Biochemist: What surface does this 93-residue minibinder cover on its target, an AraC effector-binding domain-containing protein from Pseudomonadota?

Target: MNARRLAVLEHYGDPQTIGESVNRLINWAKAQTINVRPKPGEAFGFAYDDPQTTPAANFRFDLAITVPQQLKLEGEIIEKNLPAGRYAVAVHRGTRSNIGETVYGLYRDWLPQSNETLGDLPCIFCYYNFDHEVAETELITECWLLLK

Starting binder: SVREEILEYVRRAVEALRSGEYEKAKEILEELIEFVFENQKGSLKLPELRYFLQLFYRELYGENGLFNKSFTKAEVFEEADALVKVVKAFLPN

Backbone model:
Amino acid sequence: MNARRLAVLEHYGDPQTIGESVNRLINWAKAQTINVRPKPGEAFGFAYDDPQTTPAANFRFDLAITVPQQLKLEGEIIEKNLPAGRYAVAVHRGTRSNIGETVYGLYRDWLPQSNETLGDLPCIFCYYNFDHEVAETELITECWLLLK
Amino acid sequence: SVREEILEYVRRAVEALRSGEYEKAKEILEELIEFVFENQKGSLKLPELRYFLQLFYRELYGENGLFNKSFTKAEVFEEADALVKVVKAFLPN
Repeated sequence: MNARRLAVLEHYGDPQTIGESVNRLINWAKAQTINVRPKPGEAFGFAYDDPQTTPAANFRFDLAITVPQQLKLEGEIIEKNLPAGRYAVAVHRGTRSNIGETVYGLYRDWLPQSNETLGDLPCIFCYYNFDHEVAETELITECWLLLK
Repeated sequence: SVREEILEYVRRAVEALRSGEYEKAKEILEELIEFVFENQKGSLKLPELRYFLQLFYRELYGENGLFNKSFTKAEVFEEADALVKVVKAFLPN
């Protein structure tokens, strides 16, 4: 995987309000004349917490899009880098409400047999498409784990 | 260290699971999850593992978890072994 420069909006709070944070990031992107389209390498999520078991006030999730190196980032939009390296990938098909099952499969079923160790990033979601484009059953999301 | 404390929580949880002390294991896992949250930024040099621990907890104690349906000791021992292996992958020596 090649390195990526990311514009990140950090979501803190109730997972049911993630849509408002997504809208803020998309509106920021439009003001920068960035056309965010679903495809590998364009939109990402950093999953720190399980939305089903984490108290809403403590829930964290990073919303990210790939941006040019020269773009100036200000305000609530911060820079993070998705490093080049080896990533374990599992494909999640369908509604994202149960994506934790796919993530758990990576951690519980794959990782122990792999003899790998994890890099310094949370689980990463890479979005292939969005629910305004396809039915929920046709959503495709990759779950990535950075390896050392 | 934070790493040593995490490993000690895991040891205690595994011991409780293998001894059939499932409510004790639940409490230890809850404490571990909170400990990891409190120490994630600025104090940990290793990858964050809280999300895995929350999923593991839910797979055991959640509404459709192992302990809310018919289960065997062998299944519990497999989960305990997985916990150790996965945490070690987050926190290599």

Structural biologist: Mainly a target helix bearing Tyr104, Tyr107 and Arg108, and loops around Asp50 and Leu118, contacted by binder helices 3 and 4. All structures and binding outcomes here are computed, not measured.

Biochemist: Binder Arg58 salt-bridges target Asp50, and binder Phe90 rests on target Tyr107 and Leu118. Should I prioritize R58K+F90D?

Structural biologist: No, predicted binding falls sharply, and no reliable complex emerges. Charge against a hydrophobic patch is a plausible cause, though neither substitution is isolated.

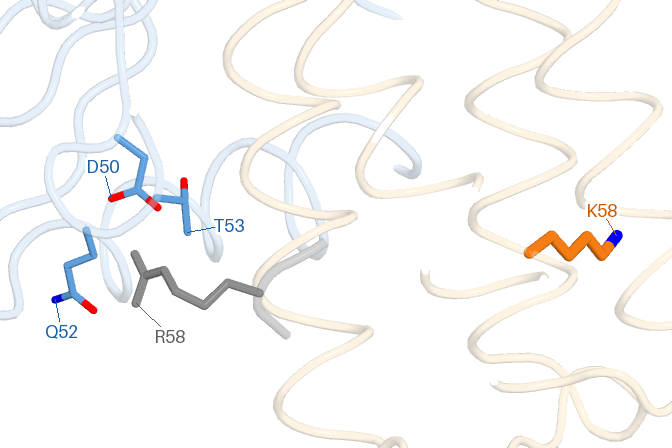
R58K overlaid on the earlier pose near target Asp50, Gln52 and Thr53, with the old side chain gray, the new orange and target residues blue. Here and below, any dashes link polar atoms that lie close in one sampled model; the text follows the consensus of the predictions, so the two can differ.

Biochemist: Is binding preserved in R50Y+L55Y+E79L+K85Y? Binder Arg50, Leu55, Glu79 and Lys85 meet target Asp49, Val103, Arg108 and Pro112, respectively.

Structural biologist: No, it's predicted to be greatly reduced, with no dependable pose. Removing salt-bridging residues and enlarging Leu55 could both contribute.

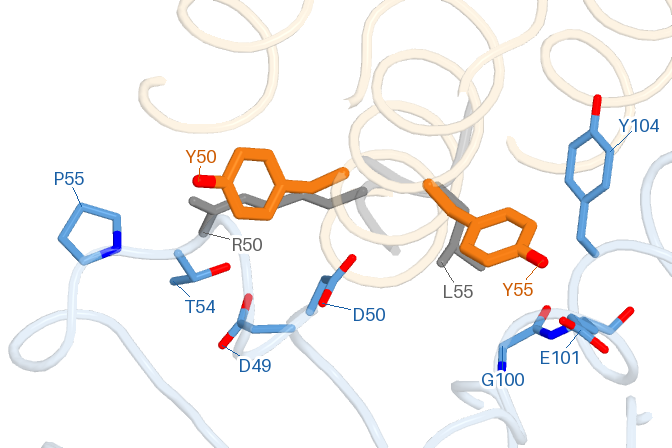
L55Y and R50Y near target Asp49, Gly100 and Tyr104.

Biochemist: How is binding affected by E48V+Q54G+E79I+K85V? Binder Glu48 has no steady partner, Gln54 hydrogen-bonds target Asp50's backbone and Thr54, and Glu79 and Lys85 are as before.

Structural biologist: Very negatively, in the prediction, and placement is uncertain. Glycine may weaken helix 3, and isoleucine cannot reproduce Glu79's polar bonds.

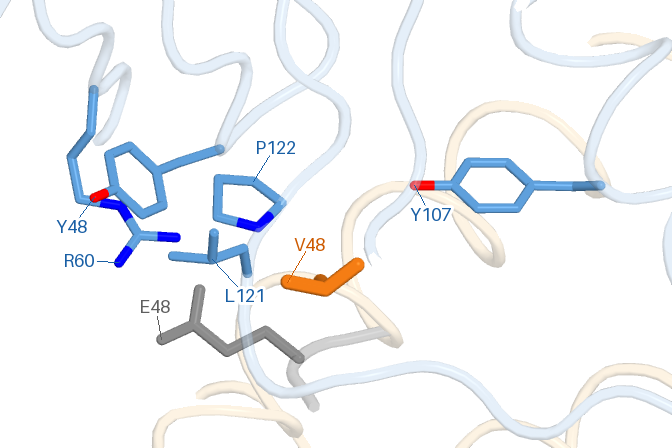
E48V near target Tyr107, Leu121 and Pro122.

Biochemist: Would K41F+L55Y+E79N+A82M make it worse or better? Binder Lys41 lacks a steady contact, Leu55 and Glu79 touch target Tyr104, and Ala82 touches target Arg108.

Structural biologist: Far worse, computationally, again without a credible pose. The recurring L55Y and loss of Glu79 are suspects. The starting sequence remains the working design.

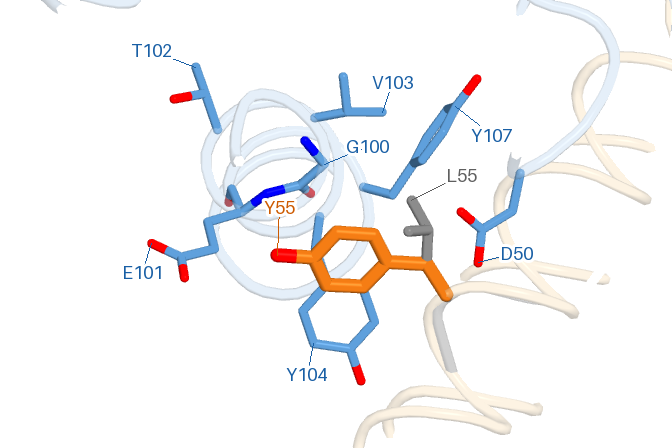
L55Y overlaid on the earlier pose near target Gly100, Val103 and Tyr104.

Biochemist: Binder Leu44, in a loop, touches nothing steadily, while Val86 lies against target Tyr107 and Pro112. Is L44Q+V86T worth prioritizing?

Structural biologist: Yes, predicted binding rises, and this becomes the working design. Gln44 reaches target Asp120, Thr86 keeps Tyr107, and binder Phe90 gains target Leu111. Polar side chains may suit these edges, but the credit is shared.

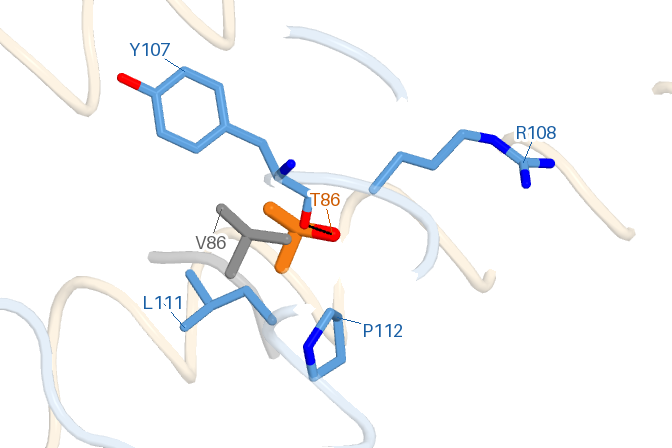
V86T near target Tyr107, Leu111 and Pro112.

Biochemist: Does binding survive K45H+A82Q? Binder Lys45 sits near the like charge of target Lys148, and Ala82 against target Arg108.

Structural biologist: It's reduced in the model. His45 hydrogen-bonds target Leu118's backbone and Gln82 still touches Arg108, so the contacts don't explain the decline.

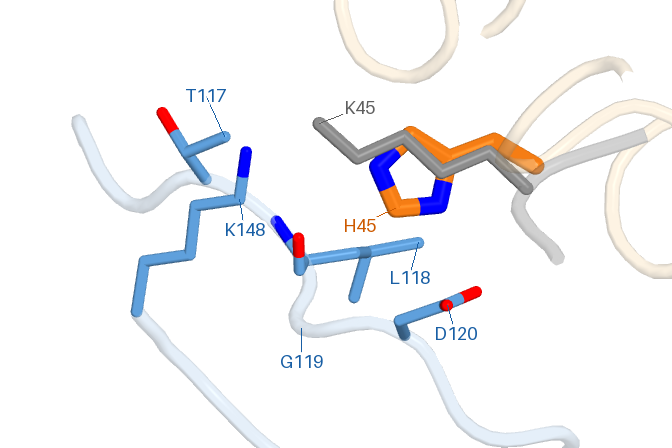
K45H near target Leu118, Gly119 and Lys148.

Biochemist: What does Q44R+R58K do to binding? Binder Gln44 touches target Asp120, and Arg58 engages target Asp50, Gln52 and Thr53.

Structural biologist: It lowers the prediction. Both replacements keep those partners, while binder Phe52 loses target Arg108 and other contacts appear. The cause is unclear.

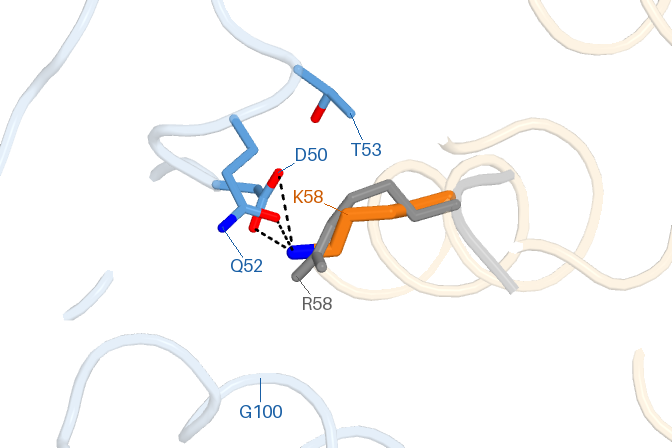
R58K near target Asp50, Gln52 and Thr53.

Biochemist: Hypothetically, is R58L+F90Y worse or better? Binder Arg58 has those same partners, and Phe90 covers target Tyr107, Leu111 and Leu118.

Structural biologist: Much worse by prediction, with no trustworthy arrangement. Leucine cannot hydrogen-bond Asp50, and tyrosine's hydroxyl may suit the greasy patch poorly.

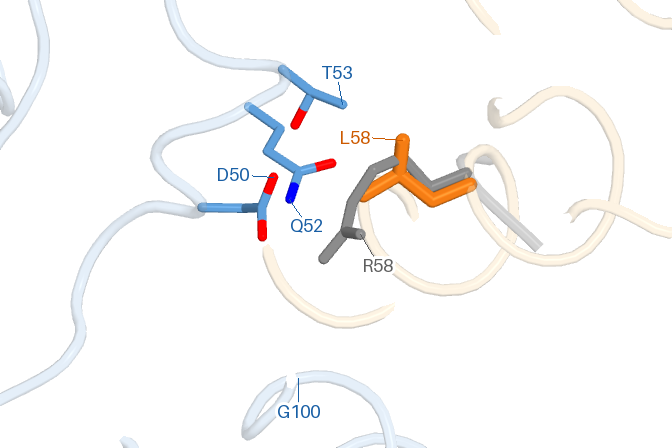
R58L near target Asp50, Gln52 and Thr53.

Biochemist: Should I make Q44F+E48Q+L55F+E79I? In the working design, Gln44 touches target Asp120, Glu48 target Leu121 and Pro122, Leu55 target Val103, and Glu79 target Tyr104 and Arg108.

Structural biologist: Deprioritize it; expected binding drops steeply. Phe44 and Gln48 add contacts, but Phe55 loses Val103, Ile79 only grazes Arg108, and binder Arg50's salt bridge disappears. Those central losses probably outweigh the gains.

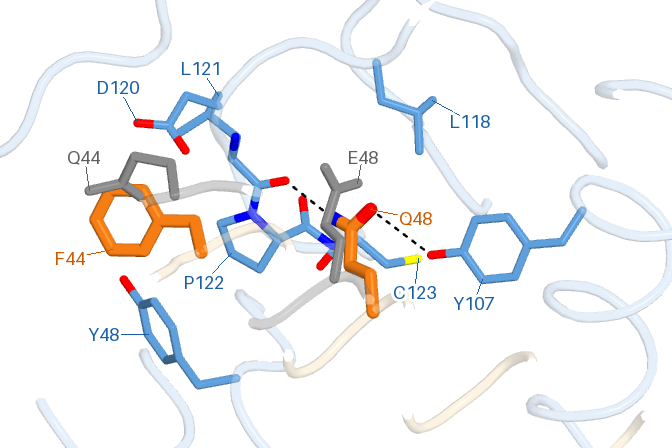
E48Q and Q44F near target Tyr107, Asp120 and Pro122.

Biochemist: Is binding retained with K45R+E48A+Y51F+E78S? Binder Lys45 neighbors target Lys148, Glu48 touches target Pro122, Tyr51 spans target Ala47 to Asp50, Val103 and Cys123, and Glu78 brushes target Arg108.

Structural biologist: No, the model has it much reduced. Arg45 and Ser78 form hydrogen bonds, but Ala48 hardly reaches the target and Phe51 loses Cys123. Looser packing may be responsible.

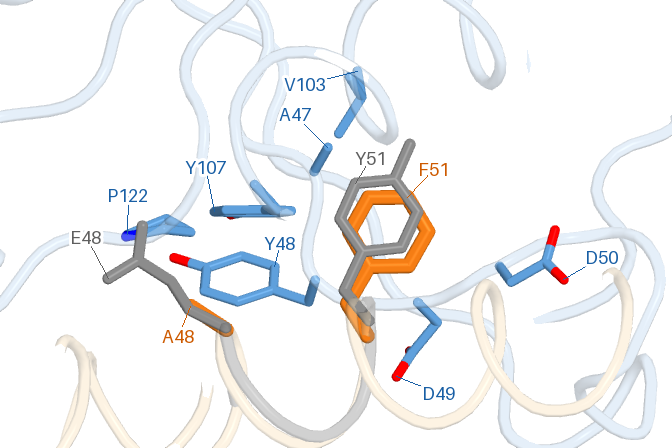
Y51F and E48A near target Asp49, Val103 and Pro122.

Biochemist: How does E48L+Q54W+E79R+T86P affect it? Binder Glu48, Gln54, Glu79 and Thr86 contact target Pro122, Asp50, Arg108 and Tyr107, respectively.

Structural biologist: Predicted binding suffers badly, and no convincing complex forms. Arg79 would face another positive charge, and proline could disrupt helix 4. The working design stays.

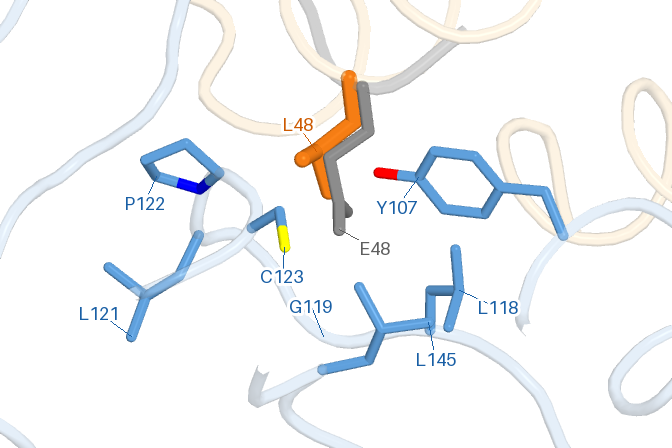
E48L near target Tyr107, Leu121 and Pro122.

Biochemist: Would R58T+E59Q+E78S+F90L hurt or help? Binder Arg58 pairs with target Asp50, Glu59 touches target Tyr104, Glu78 skims target Arg108, and Phe90 covers the target's Leu111 patch.

Structural biologist: It helps, by prediction, giving a new working design. Thr58 hydrogen-bonds Asp50, Ser78 hydrogen-bonds Arg108, and Gln59 and Leu90 keep their predecessors' partners. The Asp50 salt bridge thus seems dispensable when a polar bond remains, though no substitution earns individual credit.

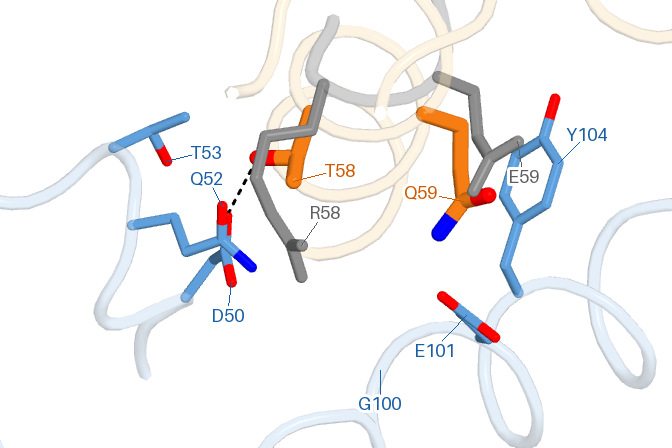
R58T and E59Q near target Asp50, Gln52 and Tyr104.

Biochemist: Binder Glu48 now touches target Leu118, and Phe52 lies on target Tyr104 and Tyr107. Should E48N+F52Y be a priority?

Structural biologist: Yes, modelled binding rises, and both are carried forward. Asn48 hydrogen-bonds target Tyr107 and Leu121's backbone, while Tyr52 keeps the aromatic packing. Those bonds may help, but Gln48 made similar ones in a much poorer mutant, so they guarantee nothing.

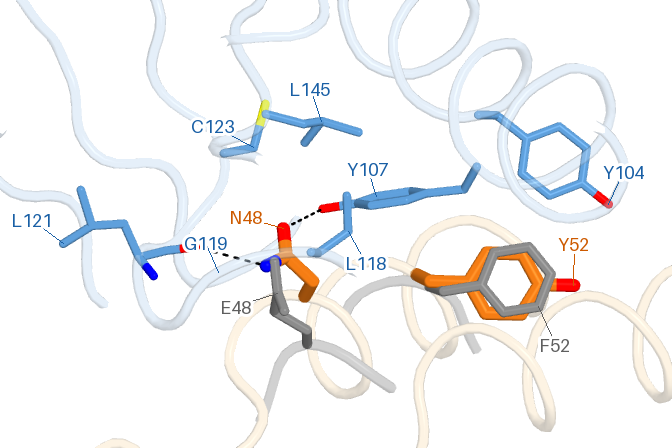
E48N and F52Y near target Tyr104, Tyr107 and Leu121.

Biochemist: Is binding maintained in Y51R+Q59A? Binder Tyr51 bridges the target's Asp50 loop to Val103, Tyr107 and Cys123, and Gln59 touches target Tyr104.

Structural biologist: No, the computed binding weakens. Ala59 keeps Tyr104, and Arg51 salt-bridges Asp50 but loses Ala47, Tyr48, Val103 and Cys123. Charge apparently cannot replace the ring's broad packing.

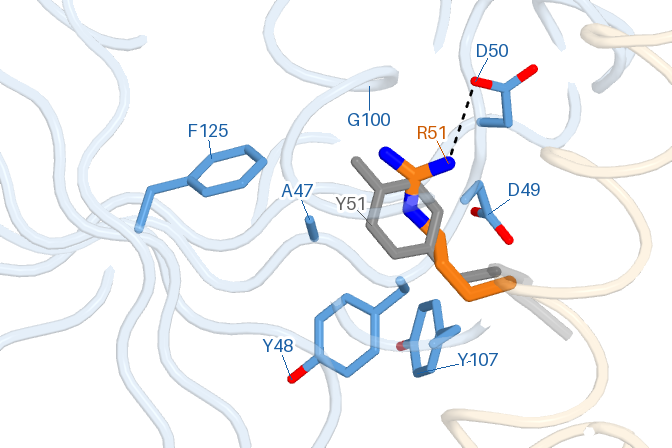
Y51R near target Ala47, Asp50 and Tyr107.

Biochemist: And the effect of R50M+Y51I+T58L+Q59W? Binder Arg50 pairs with target Asp49, Thr58 hydrogen-bonds target Asp50 and Thr53, and Tyr51 and Gln59 sit as just described.

Structural biologist: Strongly negative, as predicted here. Trp59 keeps Tyr104, but Met50 has no steady partner, Ile51 no longer reaches the target helix, and Leu58 loses the hydrogen bonds. This acidic loop probably needs polar partners.

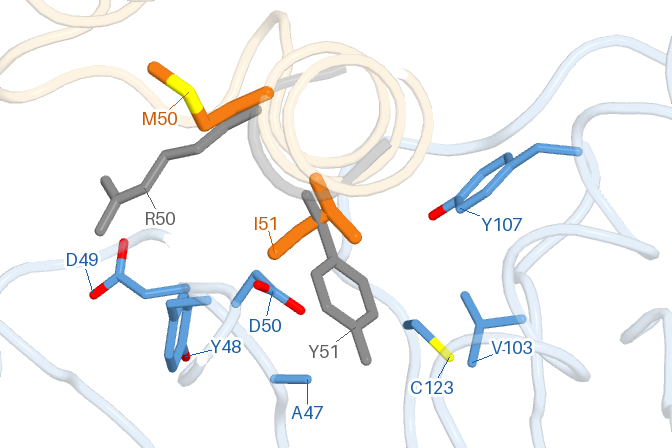
Y51I and R50M near target Asp49, Val103 and Tyr107.

Biochemist: Which design comes out best?

Structural biologist: The one carrying L44Q+E48N+F52Y+R58T+E59Q+E78S+V86T+F90L, predicted to bind far better than the start, with a confidently modelled interface.

Final binder: SVREEILEYVRRAVEALRSGEYEKAKEILEELIEFVFENQKGSQKLPNLRYYLQLFYTQLYGENGLFNKSFTKAEVFSEADALVKTVKALLPN

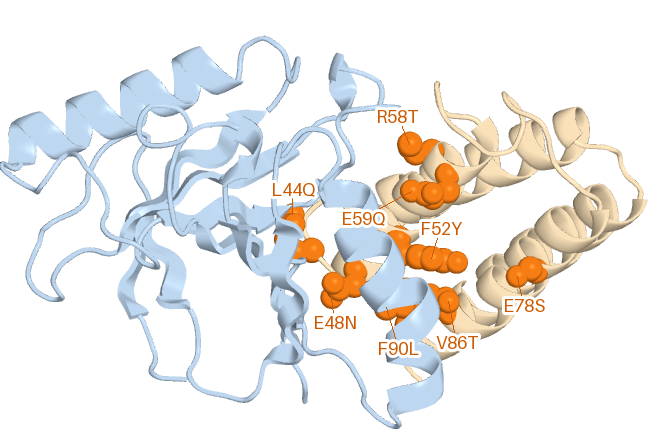
The final complex, with target pale blue, binder pale orange and side chains differing from the start as orange spheres.

Biochemist: So what does this target want?

Structural biologist: The predictions favor a hydrophobic center: binder Tyr51 between the target's loop and helix, an aromatic at 52 and Leu55 against target Tyr104 and Tyr107, and a nonpolar residue at 90 over target Leu111 and Leu118.

Around it, they favor matched polar groups: binder Arg50, Gln54 and Thr58 for target Asp49 and Asp50, Asn48 and Thr86 for target Tyr107, and Ser78 and Glu79 for target Arg108.

They disfavor replacing binder Tyr51 or Glu79, aromatics at 55, leucine at 58, charge at 90, and glycine or proline within the contacting helices. Every mutant combines substitutions, so each single-position preference remains an inference.